Mutating a nanobody against a dinitrogenase iron-molybdenum cofactor biosynthesis protein

The target is a dinitrogenase iron-molybdenum cofactor biosynthesis protein, or possibly one domain of it: MRVCVATSGSGGMKDYVSPVFGRCPTFTVIDLEGSRIKNVTVMQNFASMLGGAGIQATQMIANSGCNVVIAGSFGPNSSQILSMTRMDVRLYPPMPVENAIDLFNRGMLQPIFAMPISPYYVR

The starting nanobody, numbered sequentially along its chain: QVQLQESGGGLVQAGGSLRLSCAASGYTGSFYAMGWYRQAPGKEREFVAAILSSGVTVYADSVKGRFTISRDNAKNTVYLQMNSLKPEDTAVYYCAAYEIRGGYHDYWGQGTQVTVSS

Co-folded model of the target and the binder:
């Protein structure tokens, strides 16, 4: 399983979940085997410098083979595309990536969609 | 318009306990998440704990097992129970609240000093 976390700084497990998806400076990519971290990679988000940053970032994440995307919020264009790709989308407030992965691993044991619709789909 | 007010800080001896409270005013809904951050002199602000509207909690490793975050959604109030306090916990503690309906917004309190003497 590949988890992509929007990160606010230079990336890595100690960096913070970005409050925004499309214009975050980096993505921290974690390969999980079950709950076990197998690999951590940082991607520069060149889409942040483009028009339509949310759309471009979404395409980059889809092309990277990510199964899960984590950020504090997603814009309407990103939300629409992500809903069509069946990607697991998690909205977490700012916290270190290591804590976000712990929270995500605990959420794997619970029906996330048994809760109200994620805020990024509400209008 | 939205204001967060922390209370409960102070001076305590190592091994002691404090309970912080943070009440939100000027907001009629429930925040998506509320949390606590802290900043010691000469250091960057760091994450302490957060609680989602679902009740799910997450803690920084340095406070797991010692601190407990909880909330009262009816009052838009978040609490931090801090037990087994250490001098390393000395910091200004900030409450934060997060709203994402209608776009991302964060709100911050003024901070409350916690000082743990050895």
């Amino acid at each position: 399983m590949r988890v992509c976390v929007a990160t606010s700084g230079s990336g890595g497990m100690k960096d913070y979940v970005s409050p925004v998806f499309g214009r975050c400076p980096t993505f921290t990519v974690i390969d999980l085997e079950g709950s076990r971290i197998k690999n951590v990679t940082v991607m520069q988000n060149f889409a942040s410098m483009l028009g339509g940053a949310g759309i471009q970032a979404t395409q980059m994440i889809a092309n990277s083979g990510c199964n899960v995307v984590i950020a504090g919020s997603f814009g309407p264009n990103s939300s629409q595309i992500l809903s069509m790709t069946r990607m697991d989308v998690r909205l977490y407030p700012p916290m270190p990536v290591e804590n976000a992965i712990d929270l995500f691993n605990r959420g794997m044991l619970q029906p996330i969609f048994a809760m109200p619709i994620s805020p990024y789909y509400v209008r | 318009q939205v204001q967060l007010q922390e209370s409960g800080g102070g001076l305590v001896q190592a091994g002691g306990s404090l309970r912080l409270s943070c009440a939100a005013s000027g907001y009629t809904g429930s925040f998506y998440a509320m949390g606590w951050y802290r900043q010691a002199p000469g250091k960057e602000r760091e994450f302490v704990a957060a609680i989602l509207s679902s009740g799910v909690t997450v803690y920084a490793d340095s406070v797991k097992g010692r601190f407990t975050i909880s909330r009262d959604n009816a009052k838009n109030t978040v609490y931090l129970q801090m037990n087994s306090l250490k001098p390393e916990d000395t910091a200004v503690y900030y409450c934060a609240a997060y709203e994402i309906r209608g776009g991302y917004h964060d709100y911050w309190g003024q901070g409350t000093q916690v000082t743990v003497s050895s």

All structures and binding outcomes here come from computed models of the interface, and none has been measured.

The first step is Ser53Asn in the nanobody's CDR2, and predicted affinity is essentially unchanged. Neither small polar residue makes a lasting contact with the target. The starting design remains the template, the best design so far, on which the next mutation is made.

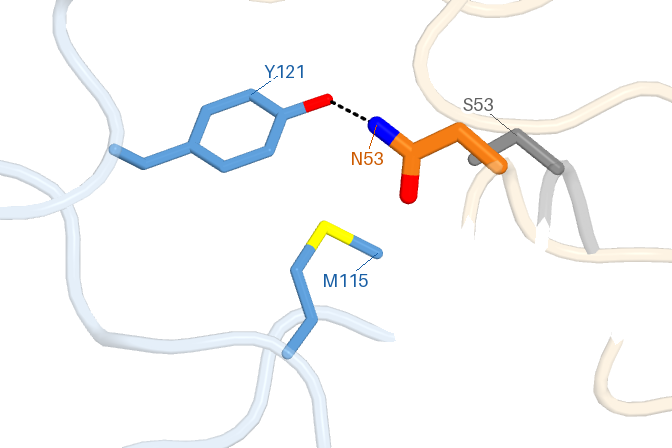
Ser53Asn near target Met115 and Tyr121, with the old side chain in gray, the new one in orange and target residues in blue. In every panel, a dashed line is a polar contact in that particular model; the discussion ignores those that don't recur across predictions.

Tyr32Phe, in CDR1, is expected to enhance affinity. The tyrosine packs against target Leu91 and hydrogen bonds to the backbone of Leu91 and Tyr92. Phenylalanine gives up those bonds but lies against all of Leu91, Tyr92 and Pro93, suggesting that this largely nonpolar stretch suits a plain aromatic ring. Phe32 joins the template.

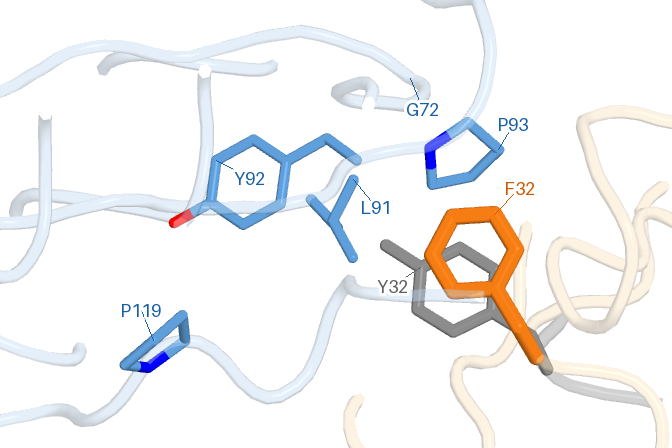
Tyr32Phe with target Gly72, Leu91, Tyr92, Pro93 and Pro119.

The same exchange in CDR3, Tyr104Phe, ranks far worse. Both rings rest on target Pro19 and Ser73, so the contacts do not explain the drop. The hydroxyl is the only chemical difference and presumably matters here, although no hydrogen bond is seen for it. The template keeps Tyr104.

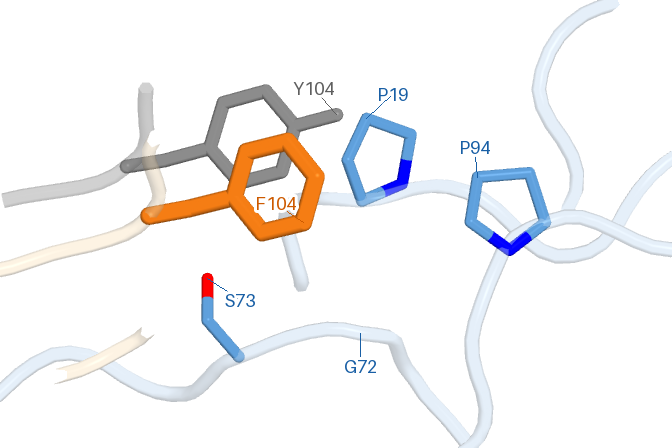
Tyr104Phe with target Pro19, Gly72, Ser73 and Pro94.

Next, Phe32Val and Tyr104Asp together are predicted to be severely damaging. The pair removes one ring from target Leu91, Tyr92 and Pro93 and another from Pro19 and Ser73, and the variant cannot be placed reliably on the target. Lost aromatic packing is a plausible cause, but the blame cannot be divided between the mutations. Both are dropped.

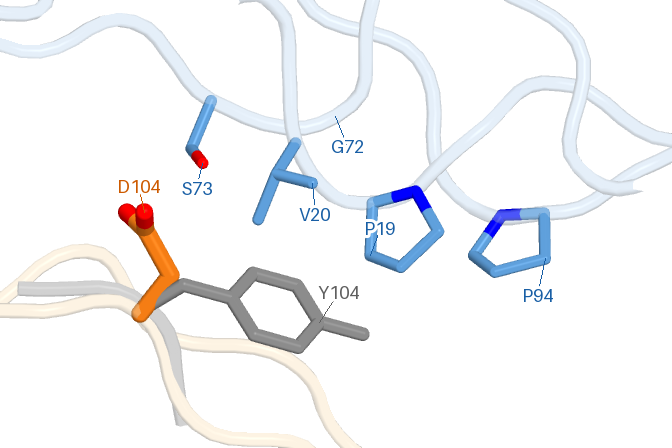
Tyr104Asp, overlaid on the template's pose, with target Pro19, Val20, Gly72, Ser73 and Pro94.

With Ile100Leu and Tyr104Gly, both in CDR3, predicted affinity decreases sharply. In the template, Ile100 lies against target Tyr120 and Tyr121, while the variant has no dependable binding mode. Leucine is a conservative replacement and glycine removes a whole side chain, which makes position 104 the likelier culprit, though this step cannot separate them. Neither is kept.

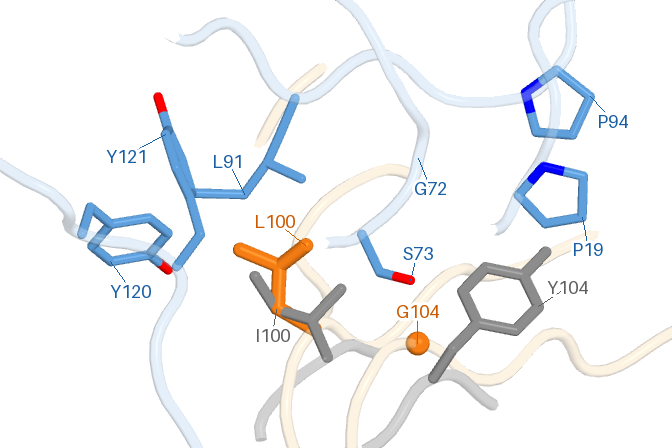
Ile100Leu and Tyr104Gly on the template's pose, with target Pro19, Gly72, Ser73, Leu91, Pro94, Tyr120 and Tyr121.

Gly102Glu, also in CDR3, is expected to reduce affinity. The glycine only grazes target Arg123, and glutamate forms neither a salt bridge with it nor any other steady contact. An unpartnered charge may be the cost, but the contacts leave this open. Gly102 stays.

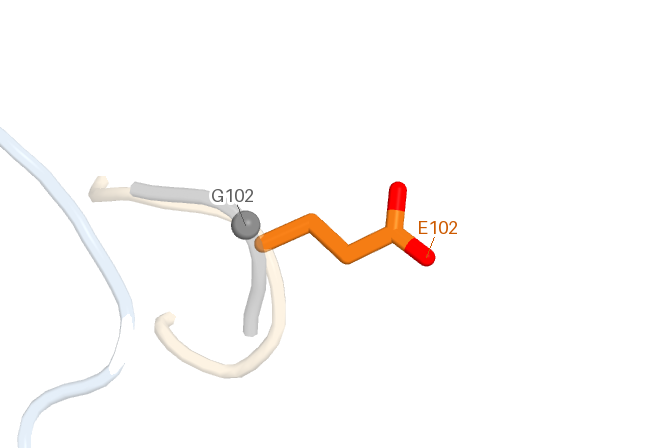
Gly102Glu, with the earlier binder overlaid on the new pose and no target residue near enough to draw.

Tyr104Lys ranks much worse. A flexible, positively charged chain replaces the ring that sits on target Pro19 and Ser73, and no trustworthy complex emerges. Lysine is probably a poor substitute on these uncharged loop residues, and the template is unchanged.

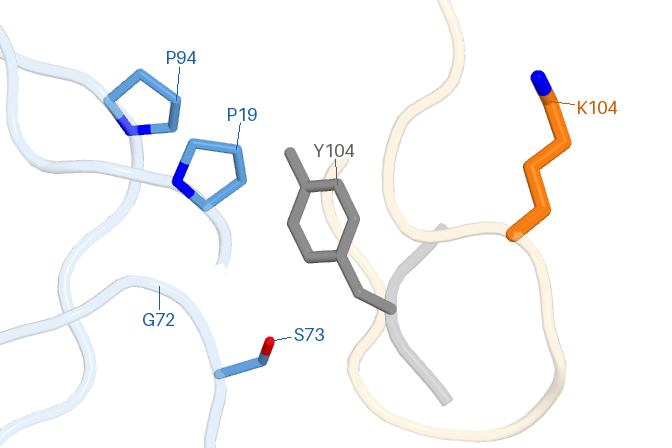
Tyr104Lys, superposed on the template's pose, with target Pro19, Gly72, Ser73 and Pro94.

Predicted affinity falls steeply with Tyr98Asp in CDR3. Tyr98 covers target Pro93 and Pro94, whereas the aspartate variant has no convincing pose. Proline rings pack well against aromatic faces and offer a carboxylate no hydrogen bond donor, which may explain the loss. The mutation is discarded.

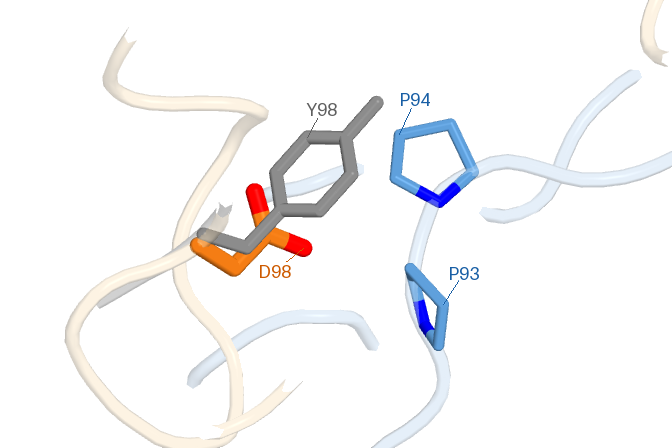
Tyr98Asp, placed on the template's pose, with target Pro93 and Pro94.

Tyr104Met is predicted to be highly damaging. The tyrosine's contacts with target Pro19 and Ser73 give way to an uncertain binding mode. Methionine is uncharged and fairly large, so hydrophobic bulk alone does not appear sufficient here. Tyr104 is retained.

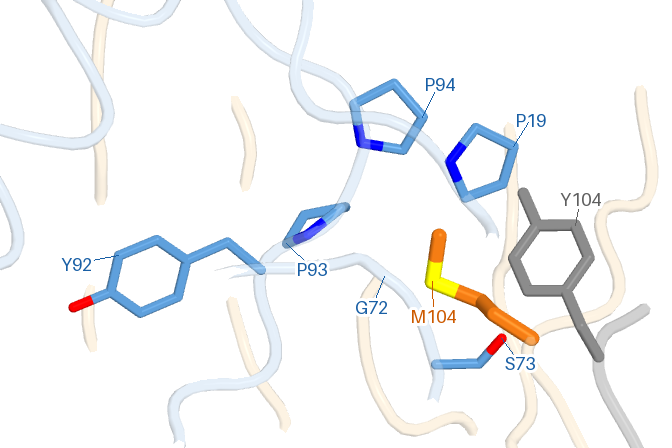
Tyr104Met on the template's pose, with target Pro19, Gly72, Ser73, Tyr92, Pro93 and Pro94.

The next step pairs Thr57Tyr in CDR2 with Ile100Pro in CDR3, and predicted affinity increases. Thr57 hydrogen bonds through its backbone to Arg106, on a target helix, while Tyr57 packs against that arginine. Position 100 shifts from target Tyr120 and Tyr121 to Leu91. Elsewhere, the nanobody's Val56 and Val58 gain contact with target Leu103, while its Phe32 loses Tyr92 and Pro93 and its Leu52 loses Pro93. Better packing on the helix or a stiffer CDR3 could be responsible, so neither mutation gets sole credit. Both enter the template.

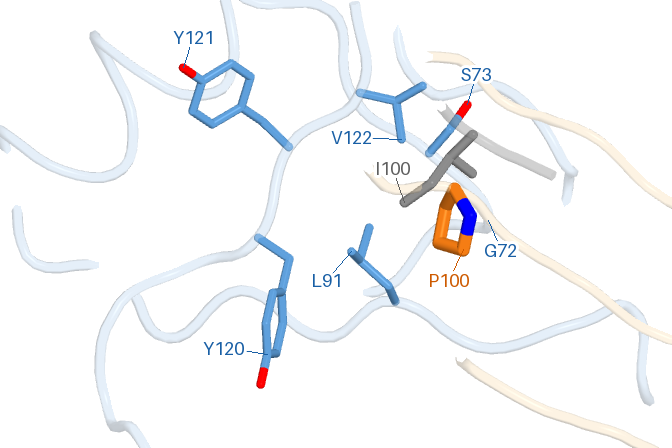
Ile100Pro with target Gly72, Ser73, Leu91, Tyr120, Tyr121 and Val122.

Tyr57Arg is expected to reduce affinity greatly. The ring's packing on target Arg106 is replaced by a hydrogen bond from the nanobody's backbone, and the nanobody's Pro100 moves from target Leu91 to Ser73. An aromatic ring can lie favorably along an arginine, whereas a second arginine probably brings charge repulsion. Tyr57 stays.

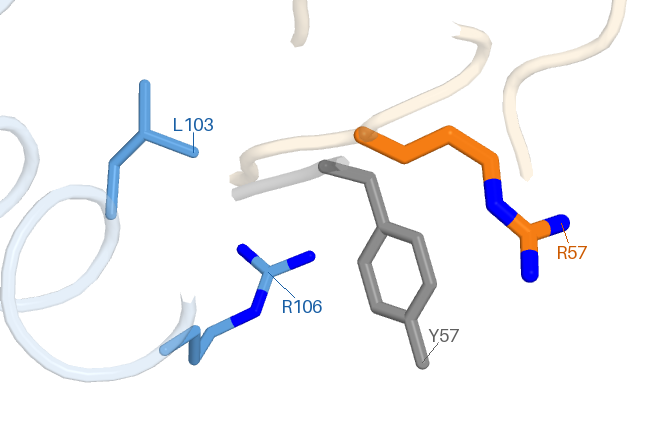
Tyr57Arg with target Leu103 and Arg106.

In CDR2, Val56Leu is predicted to be advantageous. Valine packs on target Leu103 and Arg106, while leucine only brushes Leu103 and Gln110, so the contacts give no clear reason for the gain. The longer side chain may simply fit the end of the helix better. Leu56 is carried forward.

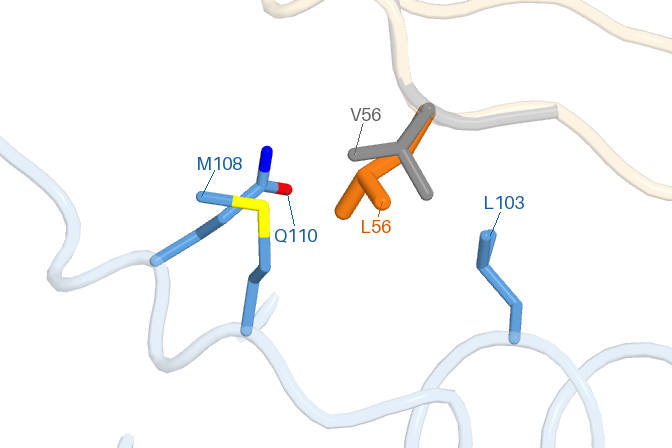
Val56Leu, with the earlier binder overlaid on the new pose, beside target Leu103, Met108 and Gln110.

Gly102Tyr is predicted to be tolerated, with no real gain. Glycine has no steady partner in this template, and tyrosine just skims target Ser118 and Tyr121. The position seems peripheral, with room for a neutral ring but little for it to grip. The template keeps glycine.

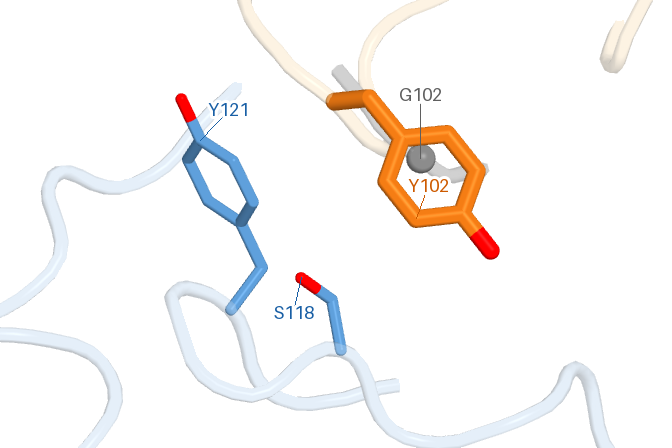
Gly102Tyr with target Ser118 and Tyr121.

Tyr98Phe ranks better. Both rings cover target Pro93 and Pro94, so no new contact accounts for the improvement. Together with the aspartate result, this suggests that the prolines favor a nonpolar aromatic face and have no use for the hydroxyl. Phe98 becomes part of the template.

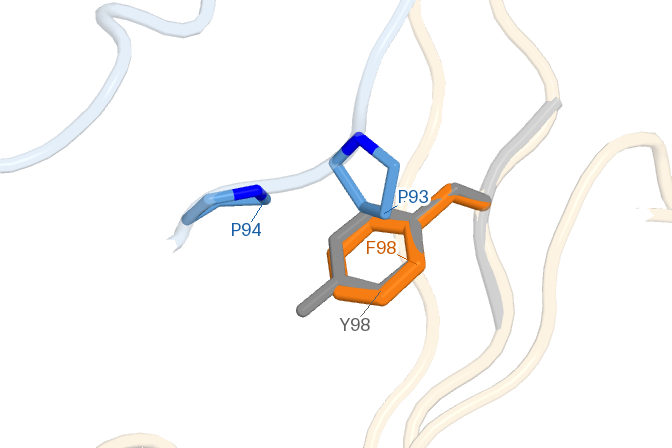
Tyr98Phe, with the earlier binder overlaid on the new pose, beside target Pro93 and Pro94.

Phe32Trp leaves predicted affinity about level. Tryptophan preserves the packing on target Leu91 and adds a hydrogen bond to its backbone. As with the original tyrosine, a polar bond here brings no evident advantage over phenylalanine. Phe32 is kept.

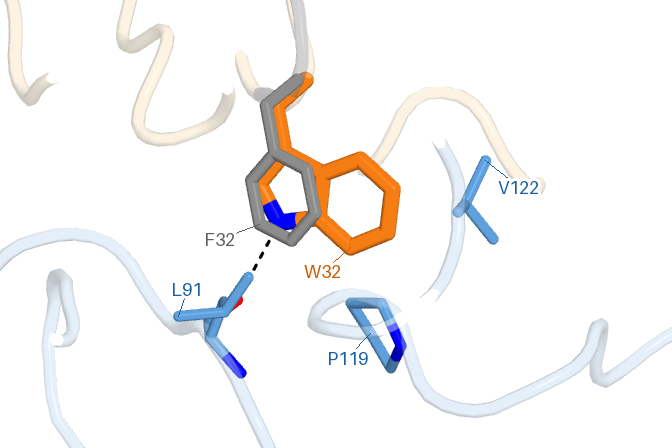
Phe32Trp with target Leu91, Pro119 and Val122.

With Tyr104Ile, predicted affinity decreases drastically. The tyrosine by now lies against target Pro19, Gly72 and Ser73, and the isoleucine variant cannot be positioned with any certainty. A branched aliphatic side chain has neither the flat ring nor the hydroxyl, and this site appears to need both. The mutation is not adopted.

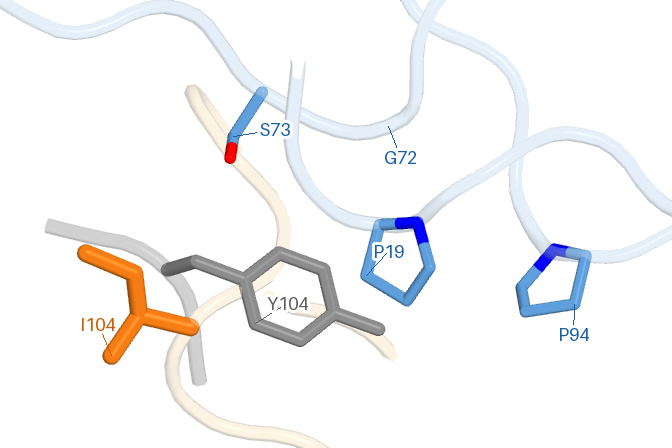
Tyr104Ile, overlaid on the template's pose, with target Pro19, Gly72, Ser73 and Pro94.

The best design overall carries Tyr32Phe, Val56Leu, Thr57Tyr, Tyr98Phe and Ile100Pro. It ranks far better than the start, and its interface is predicted with confidence.

Its sequence is: QVQLQESGGGLVQAGGSLRLSCAASGYTGSFFAMGWYRQAPGKEREFVAAILSSGLYVYADSVKGRFTISRDNAKNTVYLQMNSLKPEDTAVYYCAAFEPRGGYHDYWGQGTQVTVSS

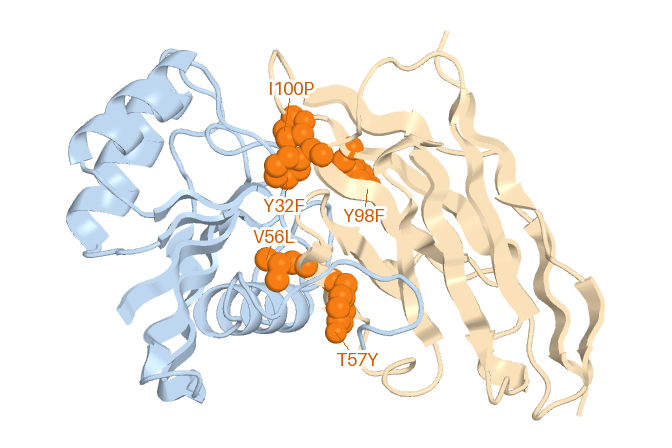
The final complex, with the target in pale blue, the nanobody in pale orange and the mutated side chains as orange spheres.

On the target's strand and loop from Leu91 to Pro94, the predictions favor nonpolar rings from the nanobody: Phe32 on Leu91 and Phe98 on the two prolines. Over target Pro19, Gly72 and Ser73, they favor tyrosine specifically at position 104, where every replacement tried, even phenylalanine, ranks far worse. At the target helix, they favor Leu56 against Gly107 and Tyr57 against Arg106, with which it also hydrogen bonds in the final model. Pro100 sits on target Ser73 and Leu91, though its own contribution is never isolated.

Several unmutated nanobody residues also carry the modelled interface, with their preferences untested. Phe47 packs on target Tyr16, Met95, Pro96 and Asn99, and Val58 on Met95, Asn99 and Leu103. Tyr37 hydrogen bonds to the backbone of target Pro94, and Lys64 forms a salt bridge with target Asp102.

The predictions argue against swapping interface rings for charged side chains, such as aspartate facing the prolines or arginine facing Arg106, and against glutamate at nanobody position 102. The neutral substitutions tried at the peripheral positions 53 and 102 offer little. Above all, they favor keeping Tyr104 and judging each hydroxyl by its site, since removing it is expected to help at positions 32 and 98 and to cost heavily at 104.